The surface to be covered is a patch of helices and adjoining loops on a helix-turn-helix transcriptional regulator from Erysipelothrix, where charged, polar and hydrophobic side chains lie close together. The binder is an antibody Fv with a heavy and a light chain.

Target sequence: MELKPLLSVVSDYVNDEIDRNNYTQRQFAKISGISQSTLVKIVSHDEKAGINSRSIDTLLKNTNTSLTELFEKYGEYK

Starting design: VH: QVQLQQSDAELVKPGASVKISCKASGYDITYYFVHWAKQKPEQGLEWIGYIRAYRGLIKYNEKFKGKATLTADKSSSTAYMQLNSLTSEDSAVYFCKRSNVTHWGQGTTLTVSS VL: DIQMTQSPASLSVSVGETVTITCRASENIKSPLAWYQQKQGKSPQLLVYAYKFLADGVPSRFSGSGSGTQYSLKINSLQSEDFGSYYCQHNHDDSWTFGGGTRLEIK

Predicted structure:
């Protein structure tokens, strides 16, 4: 079993949260506490984008989840 | 601006079926969650279900299984809700709502009268 | 299923007063809660998303708060245009649950 890269896992989570909750990107930026420019990098699956760990920590905290939960749901290739 | 245009009010007899539409302009509504809600006169909102046809996702509130059928048509960018075996309890205003926007459709009034 | 109990069901108040409307969930909720305003004969309008953020164009006299099982909408210095019905809404696994509503009437 091979796990996806962290940024791919986070990207899948973020795209899913935006879609299922009817958010705009601007609204989700407010919810997650990350900048719109960082959010664009995440949702685009840009593996080369420089996303720092503080942004990921902020996102997880503000959306009440953990890397454990994200990898359980999004960690396997599909 | 994104707008959702619902079909006109309907007056129907008990036992009939009706199909209410929710049309998007300028984009393909099948890519989004489209939720439907019911509101009887002077009463609250009740969730019926959603459809996201692009991903083949449909979900119904248990109360509306067998009563409502949700579909969508890509070519016309229209979501539909069919209501079967109508009774006076189905008389209400019905709303559609798309994901990623803040506004709802304008509502479609259904009156079921003998 | 998560149930949302909204209170009060109706409230008669004067312009300039401050009101609080509450929604109580049957269990702790992790998913966002929204507040809607609905004028008679109109579709619902979003006021608050993710329990505490104001939608664009909503006056700052509205505020949302809450945690766990209890969430509130506060309206400071009521204006005449604020009368109507209010609903909380929760999204759990893409299933929506509405509170029973609060009718806010002029005294």
């Amino acid at each position: 079993m091979e796990l996806k890269p962290l940024l791919s896992v986070v990207s899948d989570y973020v795209n899913d949260e935006i879609d299922r909750n009817n958010y705009t990107q601007r609204q989700f930026a407010k919810i997650s506490g990350i900048s719109q420019s960082t959010l664009v990098k995440i949702v685009s699956h840009d593996e080369k984008a420089g996303i720092n760990s503080r942004s990921i920590d902020t996102l997880l905290k503000n959306t009440n989840t953990s890397l454990t939960e994200l990898f359980e749901k999004y960690g396997e290739y599909k | 601006q994104v707008q959702l245009q619902q079909s006109d009010a309907e007056l129907v007899k008990p036992g009939a079926s009706v199909k209410i539409s929710c049309k998007a302009s300028g984009y393909d509504i099948t890519y989004y969650f489209v939720h439907w809600a019911k509101q009887k006169p002077e009463q609250g909102l009740e969730w019926i279900g959603y459809i996201r046809a692009y991903r083949g996702l449909i979900k119904y509130n248990e109360k509306f299984k067998g009563k409502a059928t949700l579909t969508a048509d890509k070519s016309s960018s229209t979501a539909y809700m069919q209501l079967n075996s109508l009774t006076s309890e189905d008389s209400a205003v019905y709303f559609c709502k798309r994901s990623n926007v803040t506004h709802w459709g304008q509502g479609t009034t259904l009156t079921v009268s003998s | 299923d998560i149930q949302m109990t909204q209170s009060p069901a109706s409230l008669s108040v004067s312009v300039g007063e401050t009101v609080t409307i509450t929604c109580r969930a049957s269990e702790n909720i992790k998913s966002p809660l929204a507040w809607y305003q609905q004028k008679q004969g109109k579709s619902p309008q979003l006021l608050v998303y993710a329990y505490k953020f104001l939608a664009d164009g909503v006056p700052s006299r509205f505020s949302g708060s809450g945690s766990g099982t209890q969430y509130s909408l506060k309206i400071n210095s009521l204006q005449s245009e604020d009368f109507g019905s209010y609903y909380c809404q929760h999204n759990h696994d893409d299933s929506w649950t509405f509170g029973g509503g609060t009718r806010l009437e002029i005294k």

Residues are numbered sequentially along each chain, not by an antibody scheme. However plausible they seem, all structures and binding effects here are predictions, not measurements.

The starting design is the initial running best, and it has no reliable placement on the target, so its contacts are unknown. Rank a candidate with heavy S99G in CDR-H3 and light K30R in CDR-L1 against it: which is predicted to bind more strongly? Neither; they look equivalent. The candidate cannot be placed reliably either, and the separate effects of its mutations are unknown. The pair is not kept.

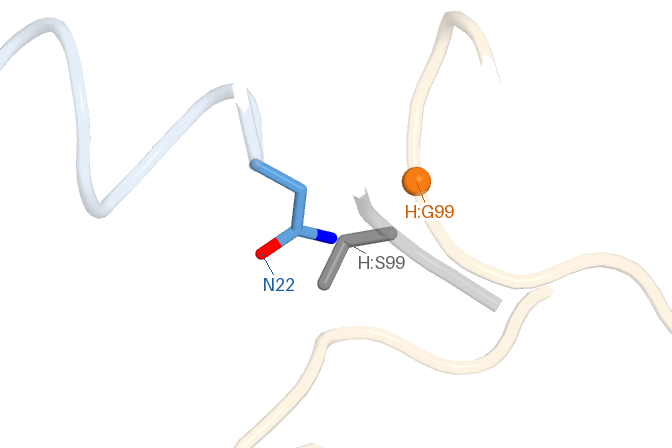
Heavy S99G is shown near target Asn22, with the old binder laid onto the new pose, the old side chain gray, the new one orange and the target blue. These views use one predicted model apiece and draw its polar contacts as dashes; some don't hold up in repeat predictions, and the text doesn't count them.

Does heavy S99D, which replaces that small CDR-H3 serine with an acid, cost anything in predicted binding? Yes, binding is lost, and the starting design stays. A charge may be hard to accommodate here, but there are no dependable contacts to confirm this.

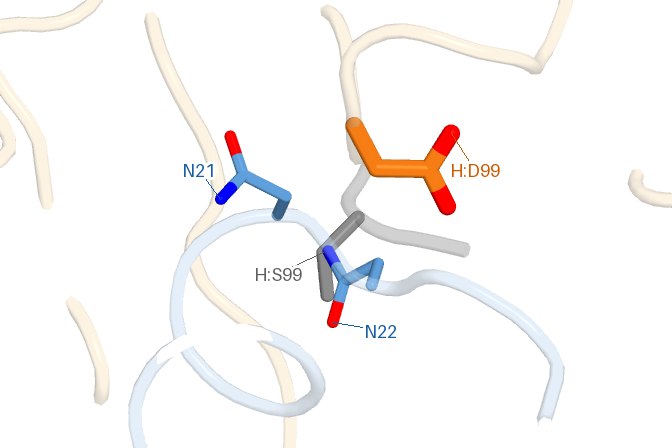
Heavy S99D appears with target Asn21 and Asn22, the old binder laid onto the new pose.

What verdict would you give light Y49L, which turns a framework tyrosine with no established partners into leucine? Unfavourable; predicted binding goes down, so tyrosine remains. Losing the broad aromatic surface may matter, though the placement is too uncertain to tell.

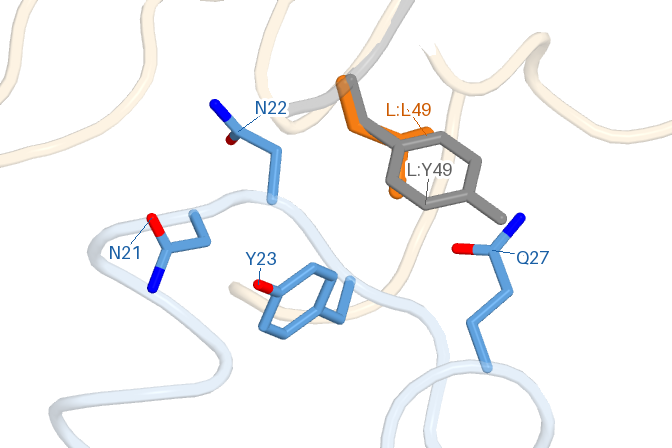
Light Y49L appears with target Asn21, Asn22, Tyr23 and Gln27, the old binder laid onto the new pose.

Heavy Asn100 in CDR-H3 likewise has no known contacts. Does heavy N100F, trading its amide for an aromatic ring, help or hurt? It hurts predicted binding and is dropped. No clear binding arrangement emerges to explain why.

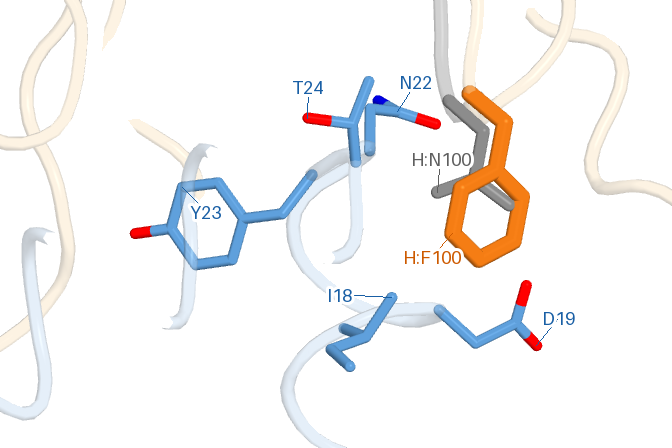
Heavy N100F is shown with target Ile18, Asp19, Asn22, Tyr23 and Thr24.

Rank heavy N100W plus light D56Y, which put aromatics at polar positions in CDR-H3 and CDR-L2, against the running best: which should bind more strongly? The running best is predicted to, and it stays. The candidate's placement is unresolved, and neither mutation can be blamed alone.

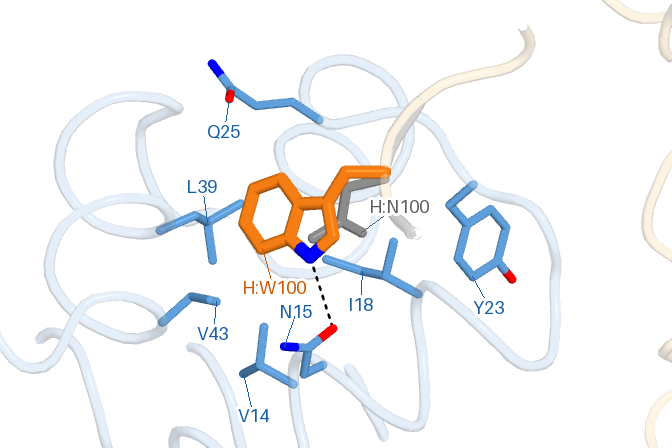
Heavy N100W appears among target residues including Val14, Ile18, Tyr23 and Leu39, the old binder laid onto the new pose.

Does heavy N100L together with light P32R in CDR-L1, both at positions without known contacts, cost anything in binding? No, it gains predicted binding and becomes the running best. The antibody now settles into a definite position. Heavy Leu100 rests against target Asn21 and Tyr23, while light Arg32 grazes target Tyr13, Glu17 and Thr63. Leucine may supply a suitably sized hydrophobic surface, and arginine may complement the nearby acid, but this candidate cannot divide the credit.

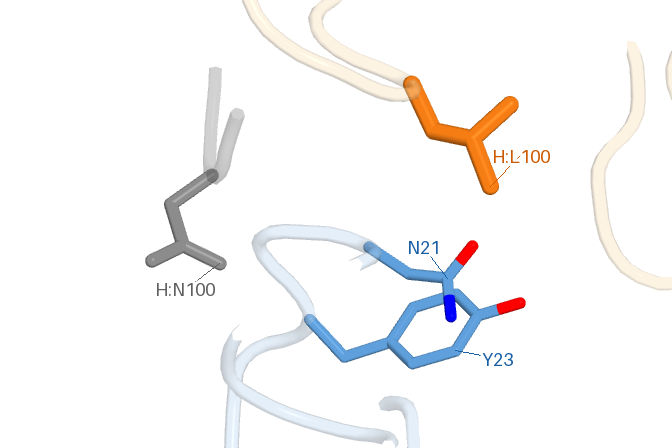
Heavy N100L appears with target Asn21 and Tyr23, the old binder laid onto the new pose.

Light Phe53 in CDR-L2 lies against target Lys30 and Ile31. What verdict would you give light F53Y? Very unfavourable; predicted binding falls sharply, and phenylalanine stays. The complex loses its defined arrangement. Tyrosine adds only a hydroxyl, which may be crowded or poorly solvated beside the isoleucine and the lysine's hydrocarbon stem.

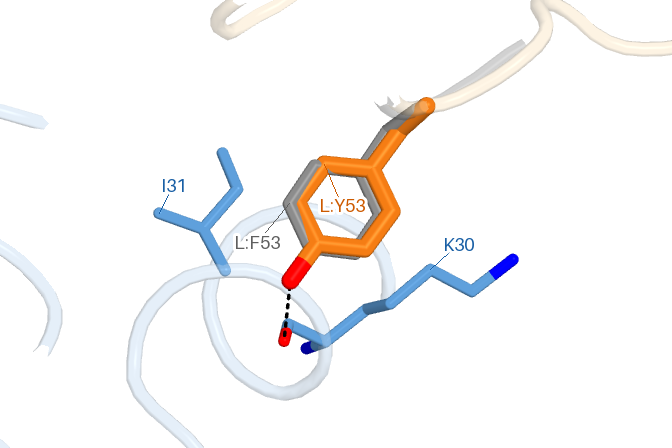
Light F53Y is shown with target Lys30 and Ile31.

Does light F53I, which replaces the same ring on target Lys30 and Ile31 with a branched aliphatic side chain, help or hurt? It hurts predicted binding badly and is discarded. Again the placement becomes uncertain. Taken with the tyrosine result, this suggests that the site favours a side chain that is both flat and nonpolar.

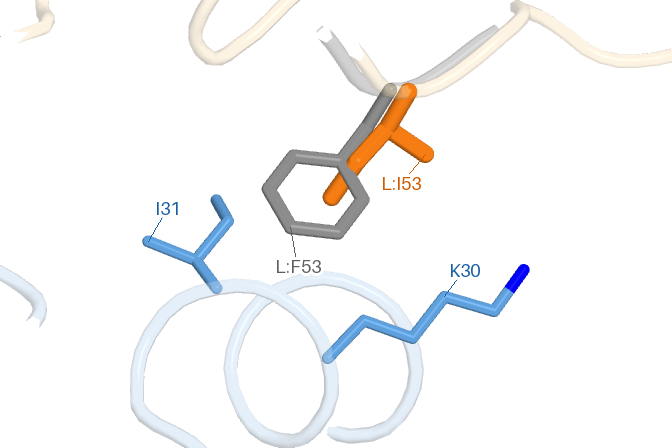
Light F53I appears with target Lys30 and Ile31, the candidate laid onto the earlier pose.

Heavy Arg52 in CDR-H2 forms a salt bridge with target Asp19, as light Asp94 in CDR-L3 does with target Arg20. Rank heavy R52T plus light D94R against the running best: which binds more strongly? The running best, by a wide predicted margin, so both mutations are dropped. The candidate has no dependable position. Threonine removes a complementary charge and the new arginine could repel target Arg20, but their shares of the damage are unknown.

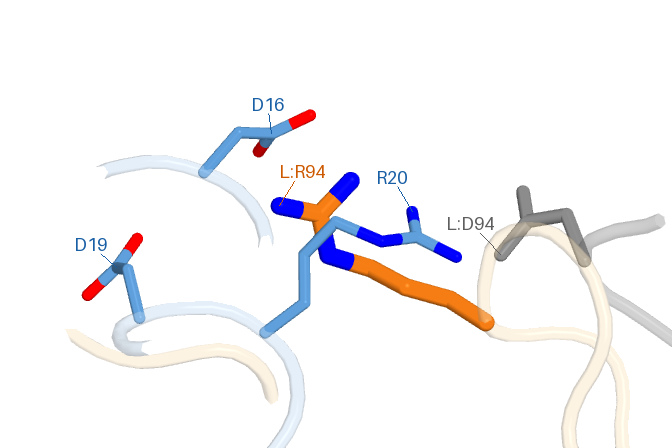
Light D94R appears with target Asp16, Asp19 and Arg20, the candidate laid onto the earlier pose.

Light Tyr49 now nestles against target Tyr23, Gln27 and Ile31. Does light Y49H cost anything in binding? Yes, predicted binding suffers greatly, and tyrosine is retained. The antibody can no longer be placed with confidence. Histidine's smaller, more polar ring probably covers this partly hydrophobic patch poorly.

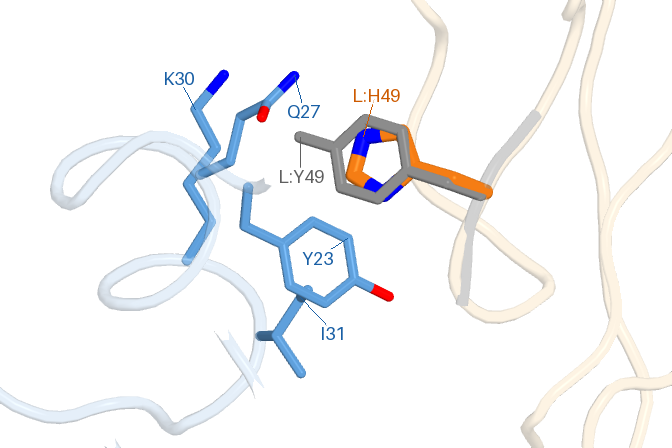
Light Y49H appears with target Tyr23, Gln27, Lys30 and Ile31, the candidate laid onto the earlier pose.

Heavy Ser99 hydrogen-bonds to the backbone of target Arg20 and presses against target Asn21 and Asn22. What verdict would you give heavy S99G alone? Favourable; predicted binding goes up, making this the running best. Glycine only brushes those residues, but heavy Val101 gains hydrogen bonds from its backbone to target Asn22 and the backbone of target Asn21, and light Trp96 meets target Arg20. Removing the side chain probably lets the loop seat better. The same mutation brought no gain earlier, perhaps because heavy Leu100 and light Arg32 were absent, or because light K30R offset it.

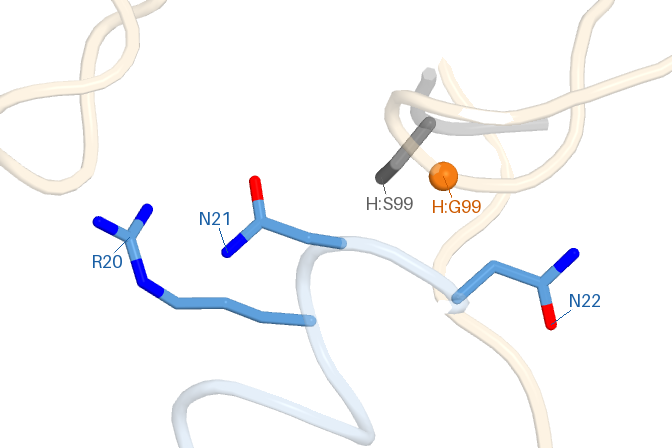
Heavy S99G is shown with target Arg20, Asn21 and Asn22.

Light Lys30 forms a salt bridge with target Glu69 and lies along target Asn64, to which its backbone hydrogen-bonds. Does light K30S help or hurt? It severely hurts predicted binding, so lysine stays. Serine merely skims target Thr63 and Asn64. Light Arg32 gains a salt bridge with target Glu17 but loses its hydrogen bond to the backbone of target Thr63. That exchange apparently cannot replace lysine's reach and charge.

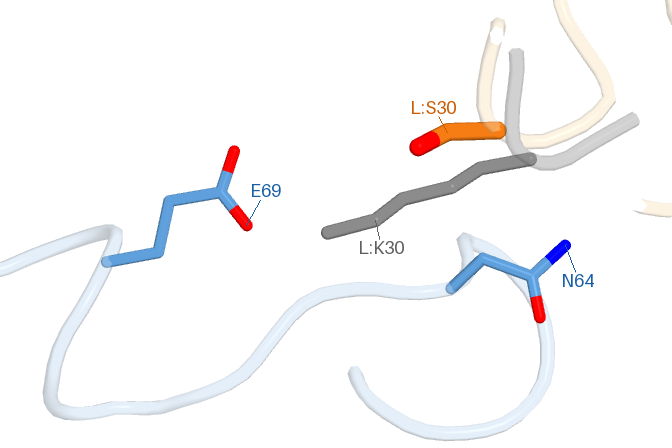
Light K30S is shown with target Asn64 and Glu69.

Heavy Thr102 in CDR-H3 makes no lasting contact with the target. Rank heavy T102G against the running best: which binds more strongly? The candidate is predicted to be stronger and becomes the running best. Glycine makes only glancing contact with target Asn21 and Asn22. Heavy Arg98 and Val101 now lean on target Asn22, although the valine's backbone loses its hydrogen bond to that residue, and light Arg32 gains a hydrogen bond to target Tyr13. The benefit seems indirect, with a more pliable loop letting other residues fit.

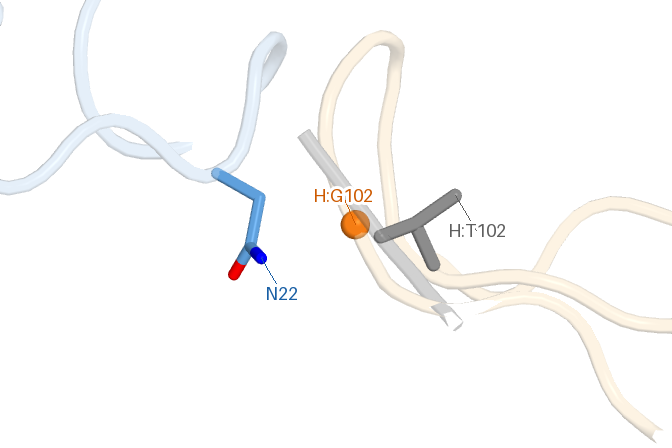
Heavy T102G is shown with target Asn22.

Does light Y49W, which enlarges the ring lying against target Tyr23, Gln27 and Ile31, cost anything in binding? Yes, the predicted loss is large, and the mutation is rejected. Tryptophan keeps those partners and also reaches target Lys30, so the contacts alone do not explain the result. Since leucine and histidine also fared worse, tyrosine's particular shape and hydroxyl may be what suits this position.

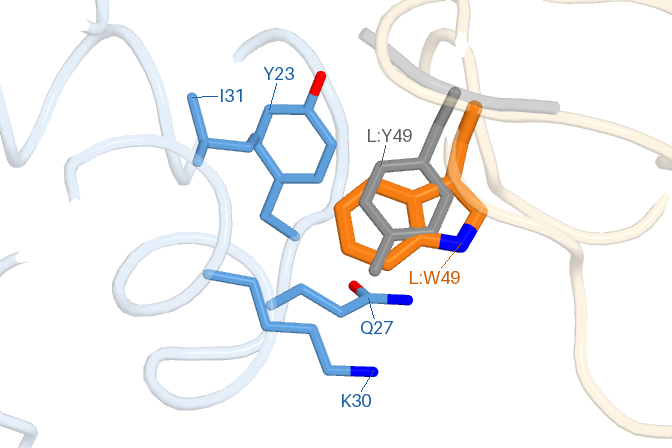
Light Y49W is shown with target Tyr23, Gln27, Lys30 and Ile31.

Heavy Leu100 sits against target Asn21, and their backbones share a hydrogen bond. What verdict would you give heavy L100S? Strongly unfavourable; predicted binding drops steeply, and leucine remains. Serine scarcely reaches target Asn21, while heavy Val101 loses both its backbone bond to that residue and its contact with target Asn22. Leucine probably braces this stretch of loop. Here its value shows separately from that of light P32R.

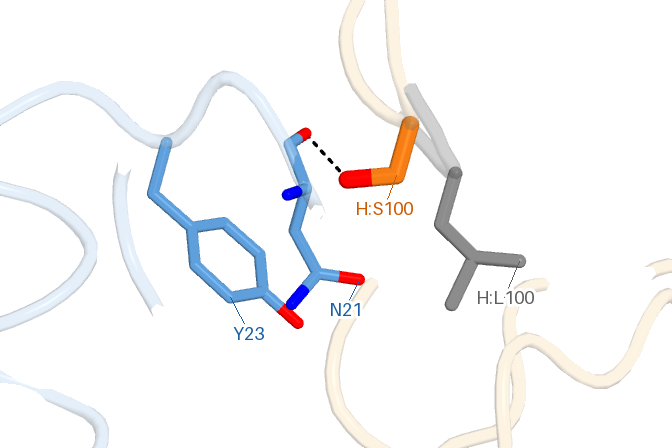
Heavy L100S is shown with target Asn21 and Tyr23.

Heavy Arg98 in CDR-H3 rests on target Asn22 and hydrogen-bonds to it. Does heavy R98M help or hurt? Neither; predicted binding is about level, and the running best keeps its arginine. Methionine only faintly contacts target Asn21 and Asn22, and heavy Val101 no longer leans on the latter. These particular contacts may contribute little.

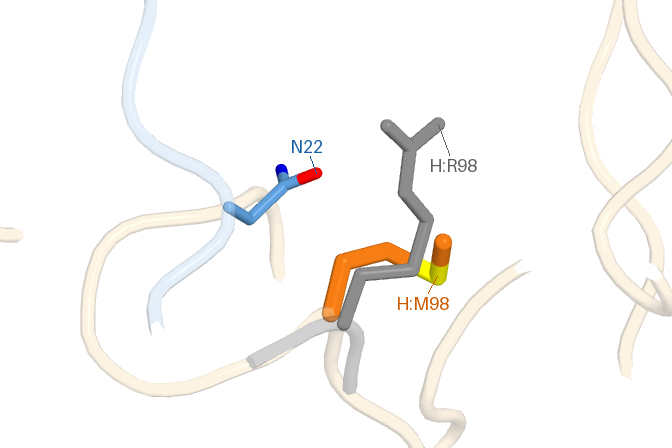
Heavy R98M is shown with target Asn22.

The best design overall carries heavy S99G, N100L and T102G with light P32R. It has a confidently modelled interface and is predicted to bind far better than the starting design.

Final design: VH: QVQLQQSDAELVKPGASVKISCKASGYDITYYFVHWAKQKPEQGLEWIGYIRAYRGLIKYNEKFKGKATLTADKSSSTAYMQLNSLTSEDSAVYFCKRGLVGHWGQGTTLTVSS VL: DIQMTQSPASLSVSVGETVTITCRASENIKSRLAWYQQKQGKSPQLLVYAYKFLADGVPSRFSGSGSGTQYSLKINSLQSEDFGSYYCQHNHDDSWTFGGGTRLEIK

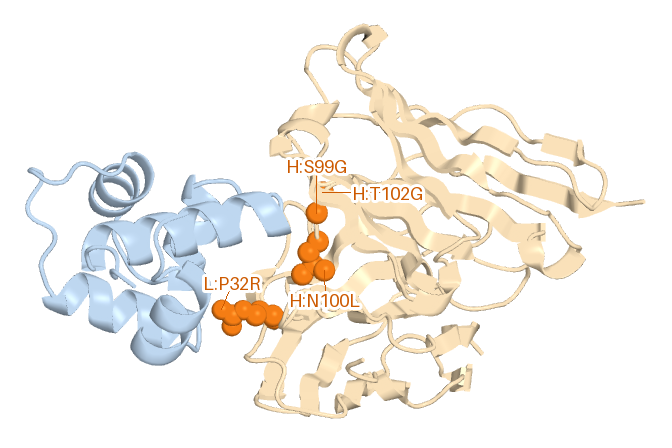
The whole final complex is shown with the target pale blue, the binder pale orange and the side chains that differ from the start as orange spheres.

Against this target, the predictions favour a CDR-H3 that lies closely along target Asn21, Asn22 and Tyr23, with the backbones of heavy Leu100 and Val101 hydrogen-bonded to that of target Asn21. Heavy position 100 does best with the medium-sized, hydrophobic leucine. Once the interface is established, glycines at heavy 99 and 102 appear to improve the fit, while heavy 98 accepts either arginine or methionine.

Around target Ile31, the predictions favour specific rings: tyrosine at light 49 and phenylalanine at light 53, with light Ala50 alongside. Elsewhere they favour long, positively charged side chains facing acids, pairing heavy Arg52 with target Asp19, light Lys30 with target Glu69, and light Arg32 with target Glu17. Heavy Phe33 against target Asp19 and Arg20, and light Asn91 bonded to target Asn21, complete the modelled interface, though neither is tested by mutation.

The predictions argue against an acid at heavy 99, serine or a bulky aromatic at heavy 100, and a short, neutral residue at light 30. They also disfavour disrupting the charge pairs at target Asp19 and Arg20 together, and replacing either ring at light 49 or 53, even with a close chemical relative.